# Redesigning a minibinder against a DUF3861 protein

The target is a DUF3861 domain-containing protein from Alphaproteobacteria.

Target sequence: MPYRYRVSLEETDNGDTEKRRLVFDTVNHDDIFSVIDRIAAKSVLPADETAEFAVGLKLFGEIMLRHRGDPLFQELLGQVGAFIRKLKALEDRSPADAEA

Starting minibinder: GEVIEEVLEAFYEFYRENGDLEYMTFALIVYEVDEEFANSLSDEELWELYEEAKRKVLEKAAKQ

Predicted starting complex, target first:
Amino acid sequence: MPYRYRVSLEETDNGDTEKRRLVFDTVNHDDIFSVIDRIAAKSVLPADETAEFAVGLKLFGEIMLRHRGDPLFQELLGQVGAFIRKLKALEDRSPADAEA
Amino acid sequence: GEVIEEVLEAFYEFYRENGDLEYMTFALIVYEVDEEFANSLSDEELWELYEEAKRKVLEKAAKQ
Repeated sequence: MPYRYRVSLEETDNGDTEKRRLVFDTVNHDDIFSVIDRIAAKSVLPADETAEFAVGLKLFGEIMLRHRGDPLFQELLGQVGAFIRKLKALEDRSPADAEA
Repeated sequence: GEVIEEVLEAFYEFYRENGDLEYMTFALIVYEVDEEFANSLSDEELWELYEEAKRKVLEKAAKQ
């Protein structure tokens, strides 16, 4: 069953008193919060960039897969797949590095 | 058949190496194995295939 989210993008520090806001609903086949946790465990990014990366990846990925038959996205599927393999192959930052 | 078996093997190996059971990963594996087959599936069909694949991978891992 797909997961449903509401995403809010708000300007914060733009040097202006008016701040723009965009809100949209989205559906994802994966639990994005679980993905954030799994990427965090790898420590491949600074901690404050992990959620940004994970959310971006899953939102883009859902659209890419939904349109996988479109020539615009077809070549990209292979490249994203290769990237995901490399990302997931990185070792977790854990005591496991010390071997059991 | 043959395509599905290859997909299951690749997904199982990926899970063993990385602990990853995400739908996105599965979908990308299906595409990698056979683009034409991947494109022939509706979104609902791909999801159903994923749920069955995940079940089989977890069962196989539990026997290890």

Nothing here is measured: every structure and every effect on binding comes from a predictive model.

## Y31N

Binder Y31, in helix 2, lies against target L77 and G78 and hydrogen-bonds to the backbone of Q74. The Y31N variant is predicted to bind the target better and becomes the running best. Asparagine keeps only the L77 contact, while binder L28 now reaches target I84. The smaller side chain may let the helix settle more closely.

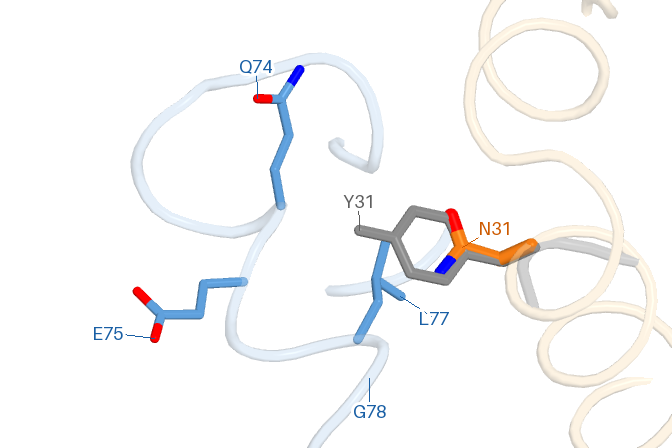
Y31N beside target Q74, L77 and G78, with the old side chain gray, the new one orange and target residues blue. In every panel, a dashed line is a polar contact in that particular model; some don't hold up in repeat predictions, and the text doesn't count them.

## N18Y + L28W

Binder N18, in helix 1, touches target K88; binder L28, in helix 2, rests on L77, V80, G81 and I84. By the model's reckoning, this candidate is a much weaker binder than the running best. Tyrosine adds target A89, but tryptophan keeps only G81 and picks up R85. Its bulky ring may not fit the hydrophobic patch, although either substitution could be responsible.

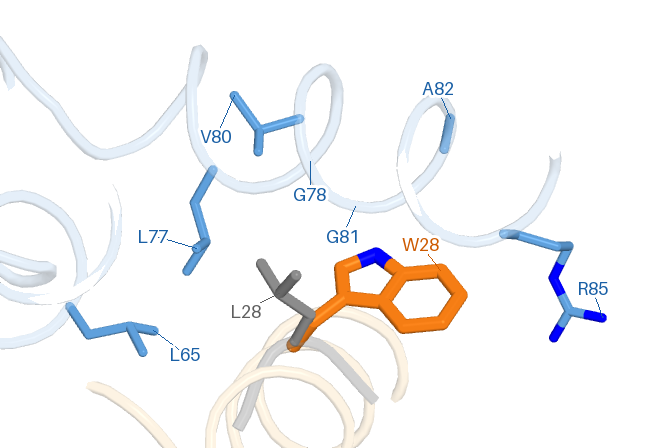
L28W near target L77, V80, G81 and R85.

## E22R + W47H

Binder E22, in a loop, forms salt bridges with target R38, K58 and K88, despite sitting near acidic D30. Binder W47, in helix 4, contacts target M1 and H29. Compared with the running best, the candidate shows a large predicted loss of affinity. The model cannot place it reliably. Arginine would face three positive charges, a plausible cause, though the smaller ring at 47 may contribute.

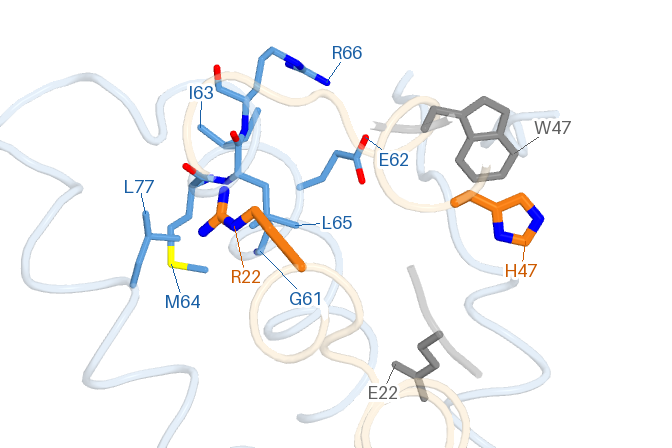
E22R + W47H laid onto the earlier design's pose, with target M64, L65 and R66.

## N31S + E32D

In helix 2, binder N31 touches target L77 and binder E32 pairs with target R85. For this binder, N31S + E32D is predicted to be binding-neutral, so the running best stands. Both shorter side chains only graze their partners, suggesting that neither contact is essential.

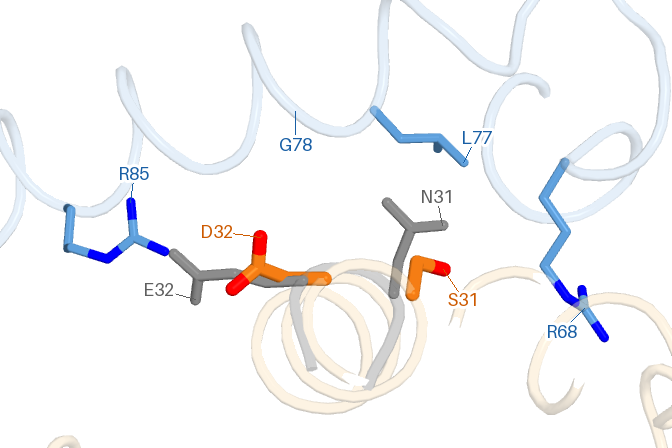
N31S + E32D near target R68, L77 and R85.

## D34N + N39K + K54A

Binder N39, in helix 3, brushes target R68, G69 and Q74. Binder D34, in a loop, and K54, in helix 4, make no lasting target contact. This candidate is modelled as a stronger binder and becomes the running best. The long lysine at 39 lies against target G69 and Q74, while the other two positions still make no steady contact. The added packing may help, but no candidate separates the three substitutions.

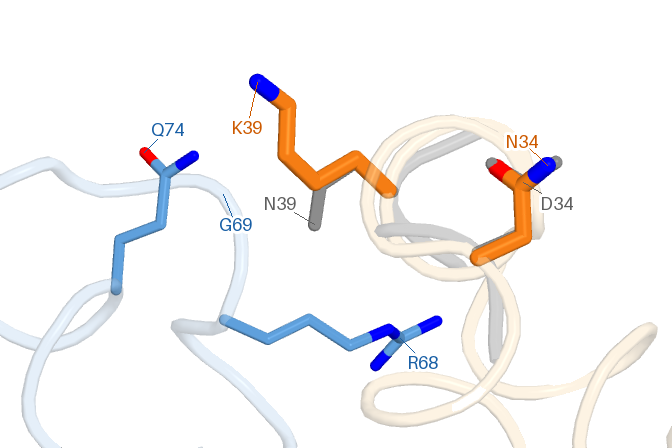
N39K + D34N with target R68, G69 and Q74.

## F14L + N18H

In helix 1, binder F14 leans on target R85 and K88, and binder N18 also touches K88. The F14L + N18H variant is predicted to bind far worse. No dependable bound structure emerges, so contacts cannot show which substitution is at fault.

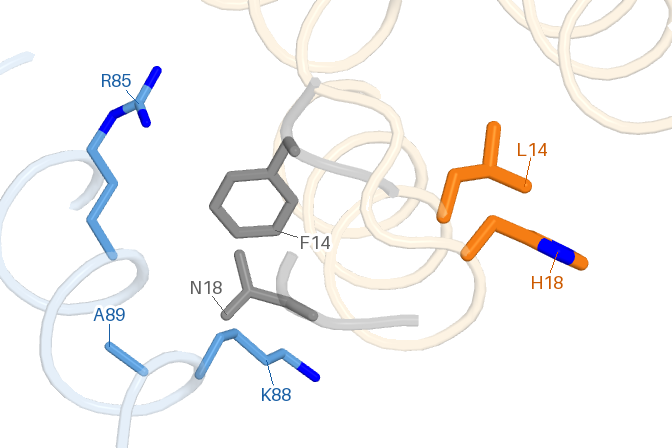
F14L + N18H laid onto the earlier design's pose, near target R85, K88 and A89.

## E22D + E35S

Binder E22 bridges target R38, K58 and K88; binder E35, in helix 3, hydrogen-bonds to target Q74. The model rates this candidate about as good a binder as the running best, which is retained. Serine loses Q74, and aspartate keeps only the K88 salt bridge. Binder D20 takes up the bridge to target R38, so the loop's acids may cover for one another.

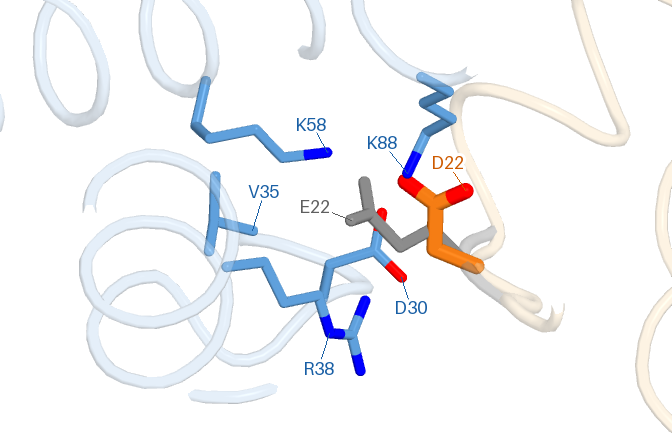
E22D among target D30, R38, K58 and K88.

## M24I + E35Y

Binder M24, in helix 2, nestles against target L57, K58, G61 and L65 and makes a backbone hydrogen bond to D30. Binder E35 contacts target Q74. Relative to the running best, the candidate shows a large computed loss of affinity, and its placement is uncertain. Isoleucine branches next to the backbone and may fit poorly where flexible methionine lies, but the bulky tyrosine could also interfere.

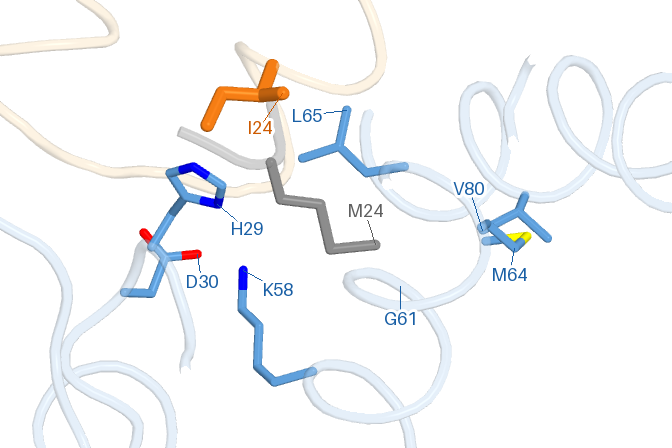
M24I near target D30, K58, G61 and L65.

## Y23T

Binder Y23, in helix 2, contacts target H29 and L65, with a backbone hydrogen bond to D30. Y23T is predicted to hinder binding. Threonine loses L65, keeps H29 and adds a second hydrogen bond to D30. That bond evidently fails to compensate, perhaps because a side chain branched so near the backbone suits this helical position poorly.

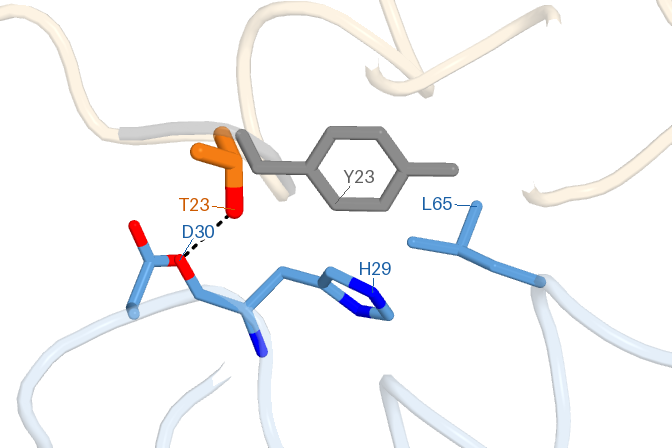
Y23T beside target H29, D30 and L65.

## F14H + Y23N

Binder F14 touches target R85 and K88, while binder Y23 touches H29, D30 and L65. This variant is expected to bind as effectively as the running best and is not adopted. Histidine keeps K88, asparagine keeps H29 and the D30 backbone bond, and binder N18 gains target A89. Since asparagine also gives up L65, losing that contact may not by itself explain the threonine result.

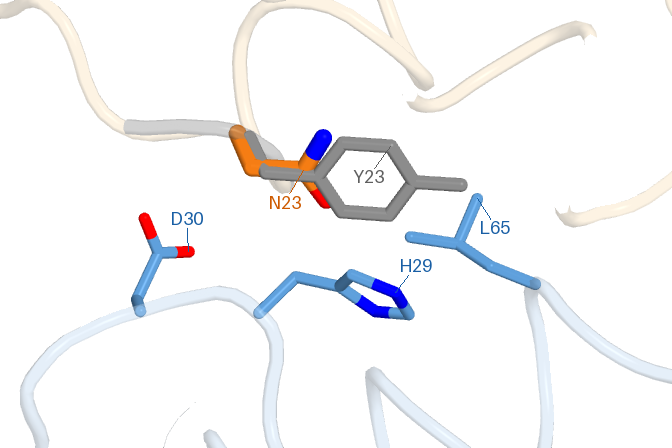
Y23N beside target H29, D30 and L65.

## E35D

Binder E35 lies against target Q74 and hydrogen-bonds to it. The E35D variant is predicted to bind about as well, leaving the running best in place. The shorter acid no longer holds Q74, so this bond appears dispensable, as it does with serine.

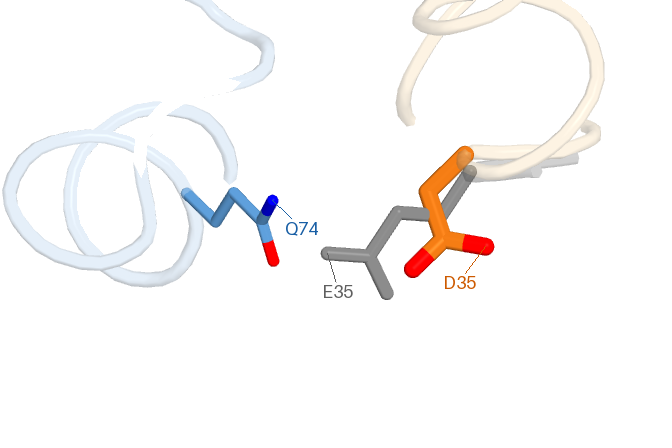
E35D near target Q74.

## S42E

Binder S42, in the loop before helix 4, makes a backbone hydrogen bond to target R68. By the model's estimate, S42E binds about as well as the running best, which stays. Glutamate only skims R68 and forms no salt bridge: a nearby opposite charge does not guarantee pairing.

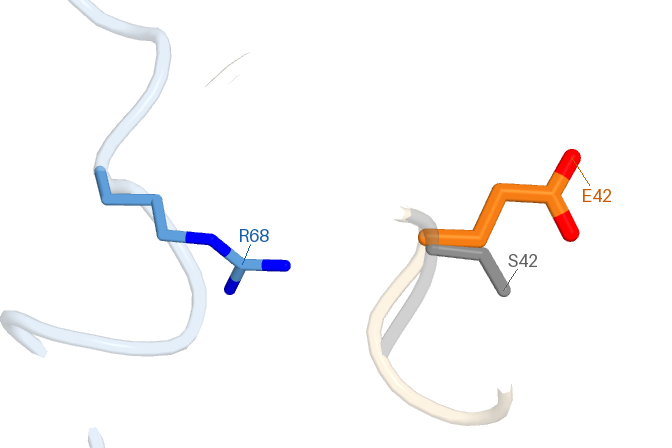
S42E near target R68.

## E32G + D43N

Binder E32 forms a salt bridge with target R85. Binder D43, in helix 4, forms one with R68 and touches R66. Against the running best, this candidate shows a steep drop in predicted affinity. The model finds no convincing arrangement for the complex. Both substitutions remove a charge that pairs with arginine, and glycine may also loosen helix 2; their effects cannot be separated.

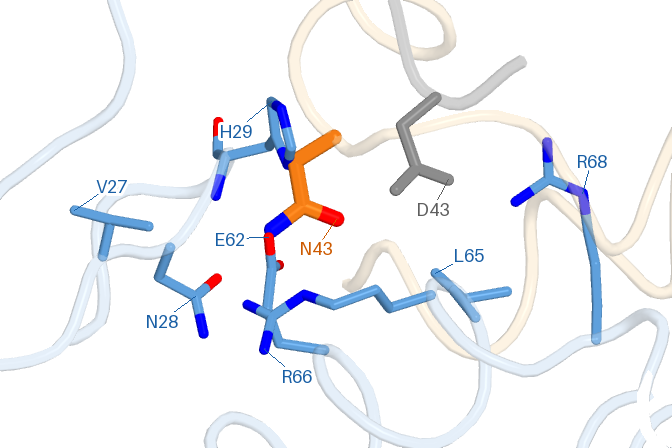
D43N laid onto the earlier design's pose, near target L65, R66 and R68.

## F14H + T25D

Binder F14 rests on target R85 and K88; binder T25, in helix 2, just reaches I84 and K88. F14H + T25D is predicted to help binding and becomes the running best. Aspartate forms a salt bridge with target K88, which histidine scarcely contacts. Binder L28 trades target V80 for L65, M24 loses L57, and D20 gains R38. The new charge pair is a plausible explanation, though T25D is never tested alone.

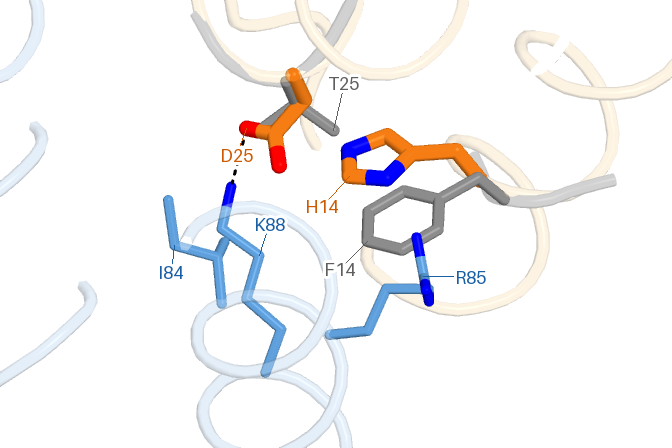
F14H + T25D near target I84, R85 and K88.

## M24L + A38S

Binder M24 now contacts target K58, G61, L65 and I84, alongside its D30 backbone bond. Binder A38, in helix 3, makes a backbone hydrogen bond to target R68. The candidate is modelled as an equally effective binder, and the running best is kept. Both positions preserve their contacts, although binder L28 loses target L65. Leucine seems an adequate hydrophobic stand-in, and a backbone bond need not depend on the side chain.

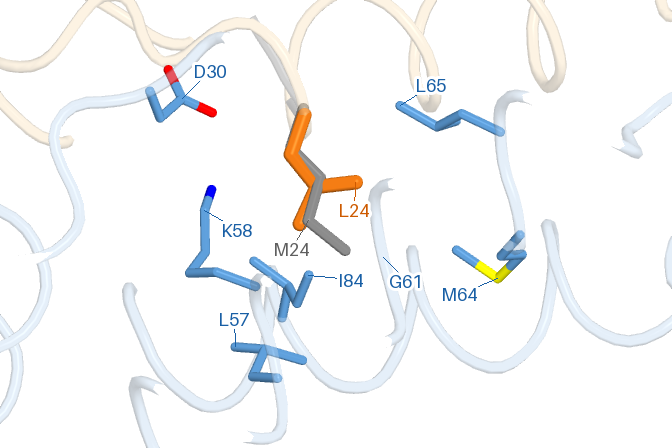
M24L among target K58, G61, L65 and I84.

## E22R + A38N + L41M

Binder E22 pairs with target R38, K58 and K88. Binder A38 and loop residue L41 make backbone hydrogen bonds to target R68. This variant is predicted to bind much worse. Both backbone bonds survive, but arginine loses the salt bridges and sits close to positive R38 and K88, despite a new hydrogen bond to target S34. Repulsion is the likely cause, consistent with the earlier E22R candidate, though neither isolates it.

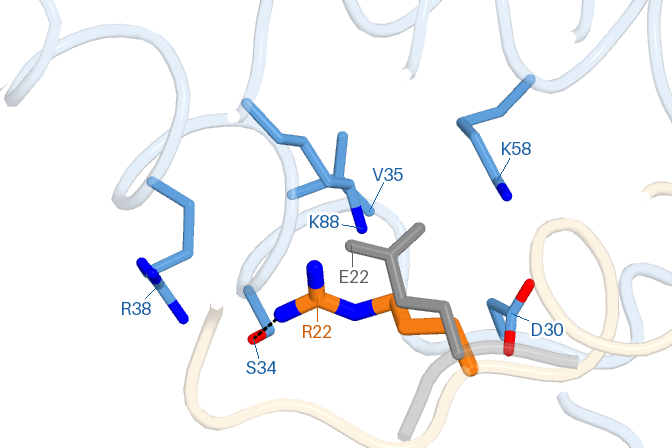
E22R among target D30, S34, R38, K58 and K88.

## M24L + A27G

Binder M24 touches target K58, G61, L65 and I84, and binder A27, a turn along helix 2, also touches L65. The model judges this candidate about as good a binder as the running best, which stands. Leucine again preserves methionine's contacts. Glycine hardly meets target L65, and binder L28 loses it, suggesting that some packing there is expendable.

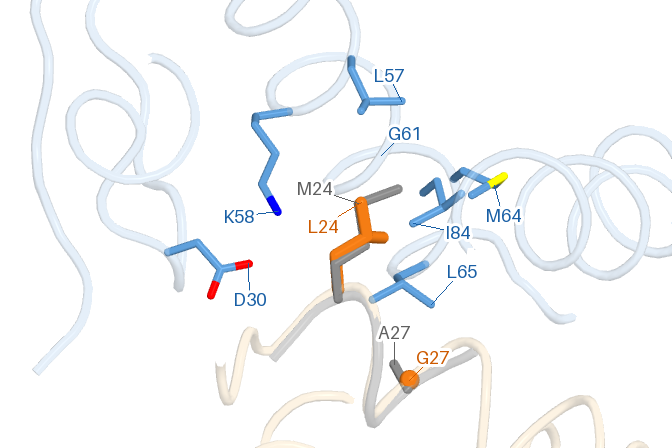
M24L + A27G near target K58, G61, L65 and I84.

## What the predictions favor

The best design overall carries F14H + T25D + Y31N + D34N + N39K + K54A. It is predicted to bind far better than the starting minibinder, with a confidently modelled interface.

Final sequence: GEVIEEVLEAFYEHYRENGDLEYMDFALIVNEVNEEFAKSLSDEELWELYEEAARKVLEKAAKQ

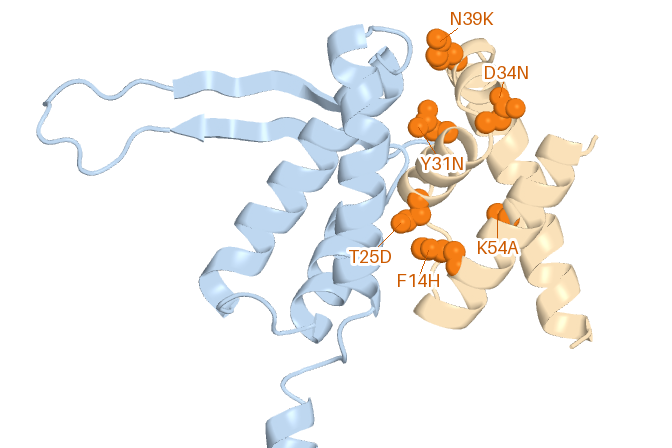
The final complex, with the target pale blue, the binder pale orange and side chains that differ from the start as orange spheres.

The predictions favor a hydrophobic center flanked by acids. Methionine or leucine at binder 24 and leucine at 28 cover target G61, L65, L77, G81 and I84. Asparagine is preferred to tyrosine at binder 31, and tyrosine to threonine at 23.

Around this center, acids at binder 20, 22 and 25 meet the target's positive cluster of R38, K58 and K88. Binder E32 and D43 pair with target R85 and R68, and backbone bonds hold target D30 and R68. Binder 35 and 42 accept some polar replacements.

The clearest thing to avoid is a positive charge at binder 22. Tryptophan at 28, isoleucine at 24 and removing the acids at 32 and 43 together also warrant caution, although each large predicted loss involves more than one substitution.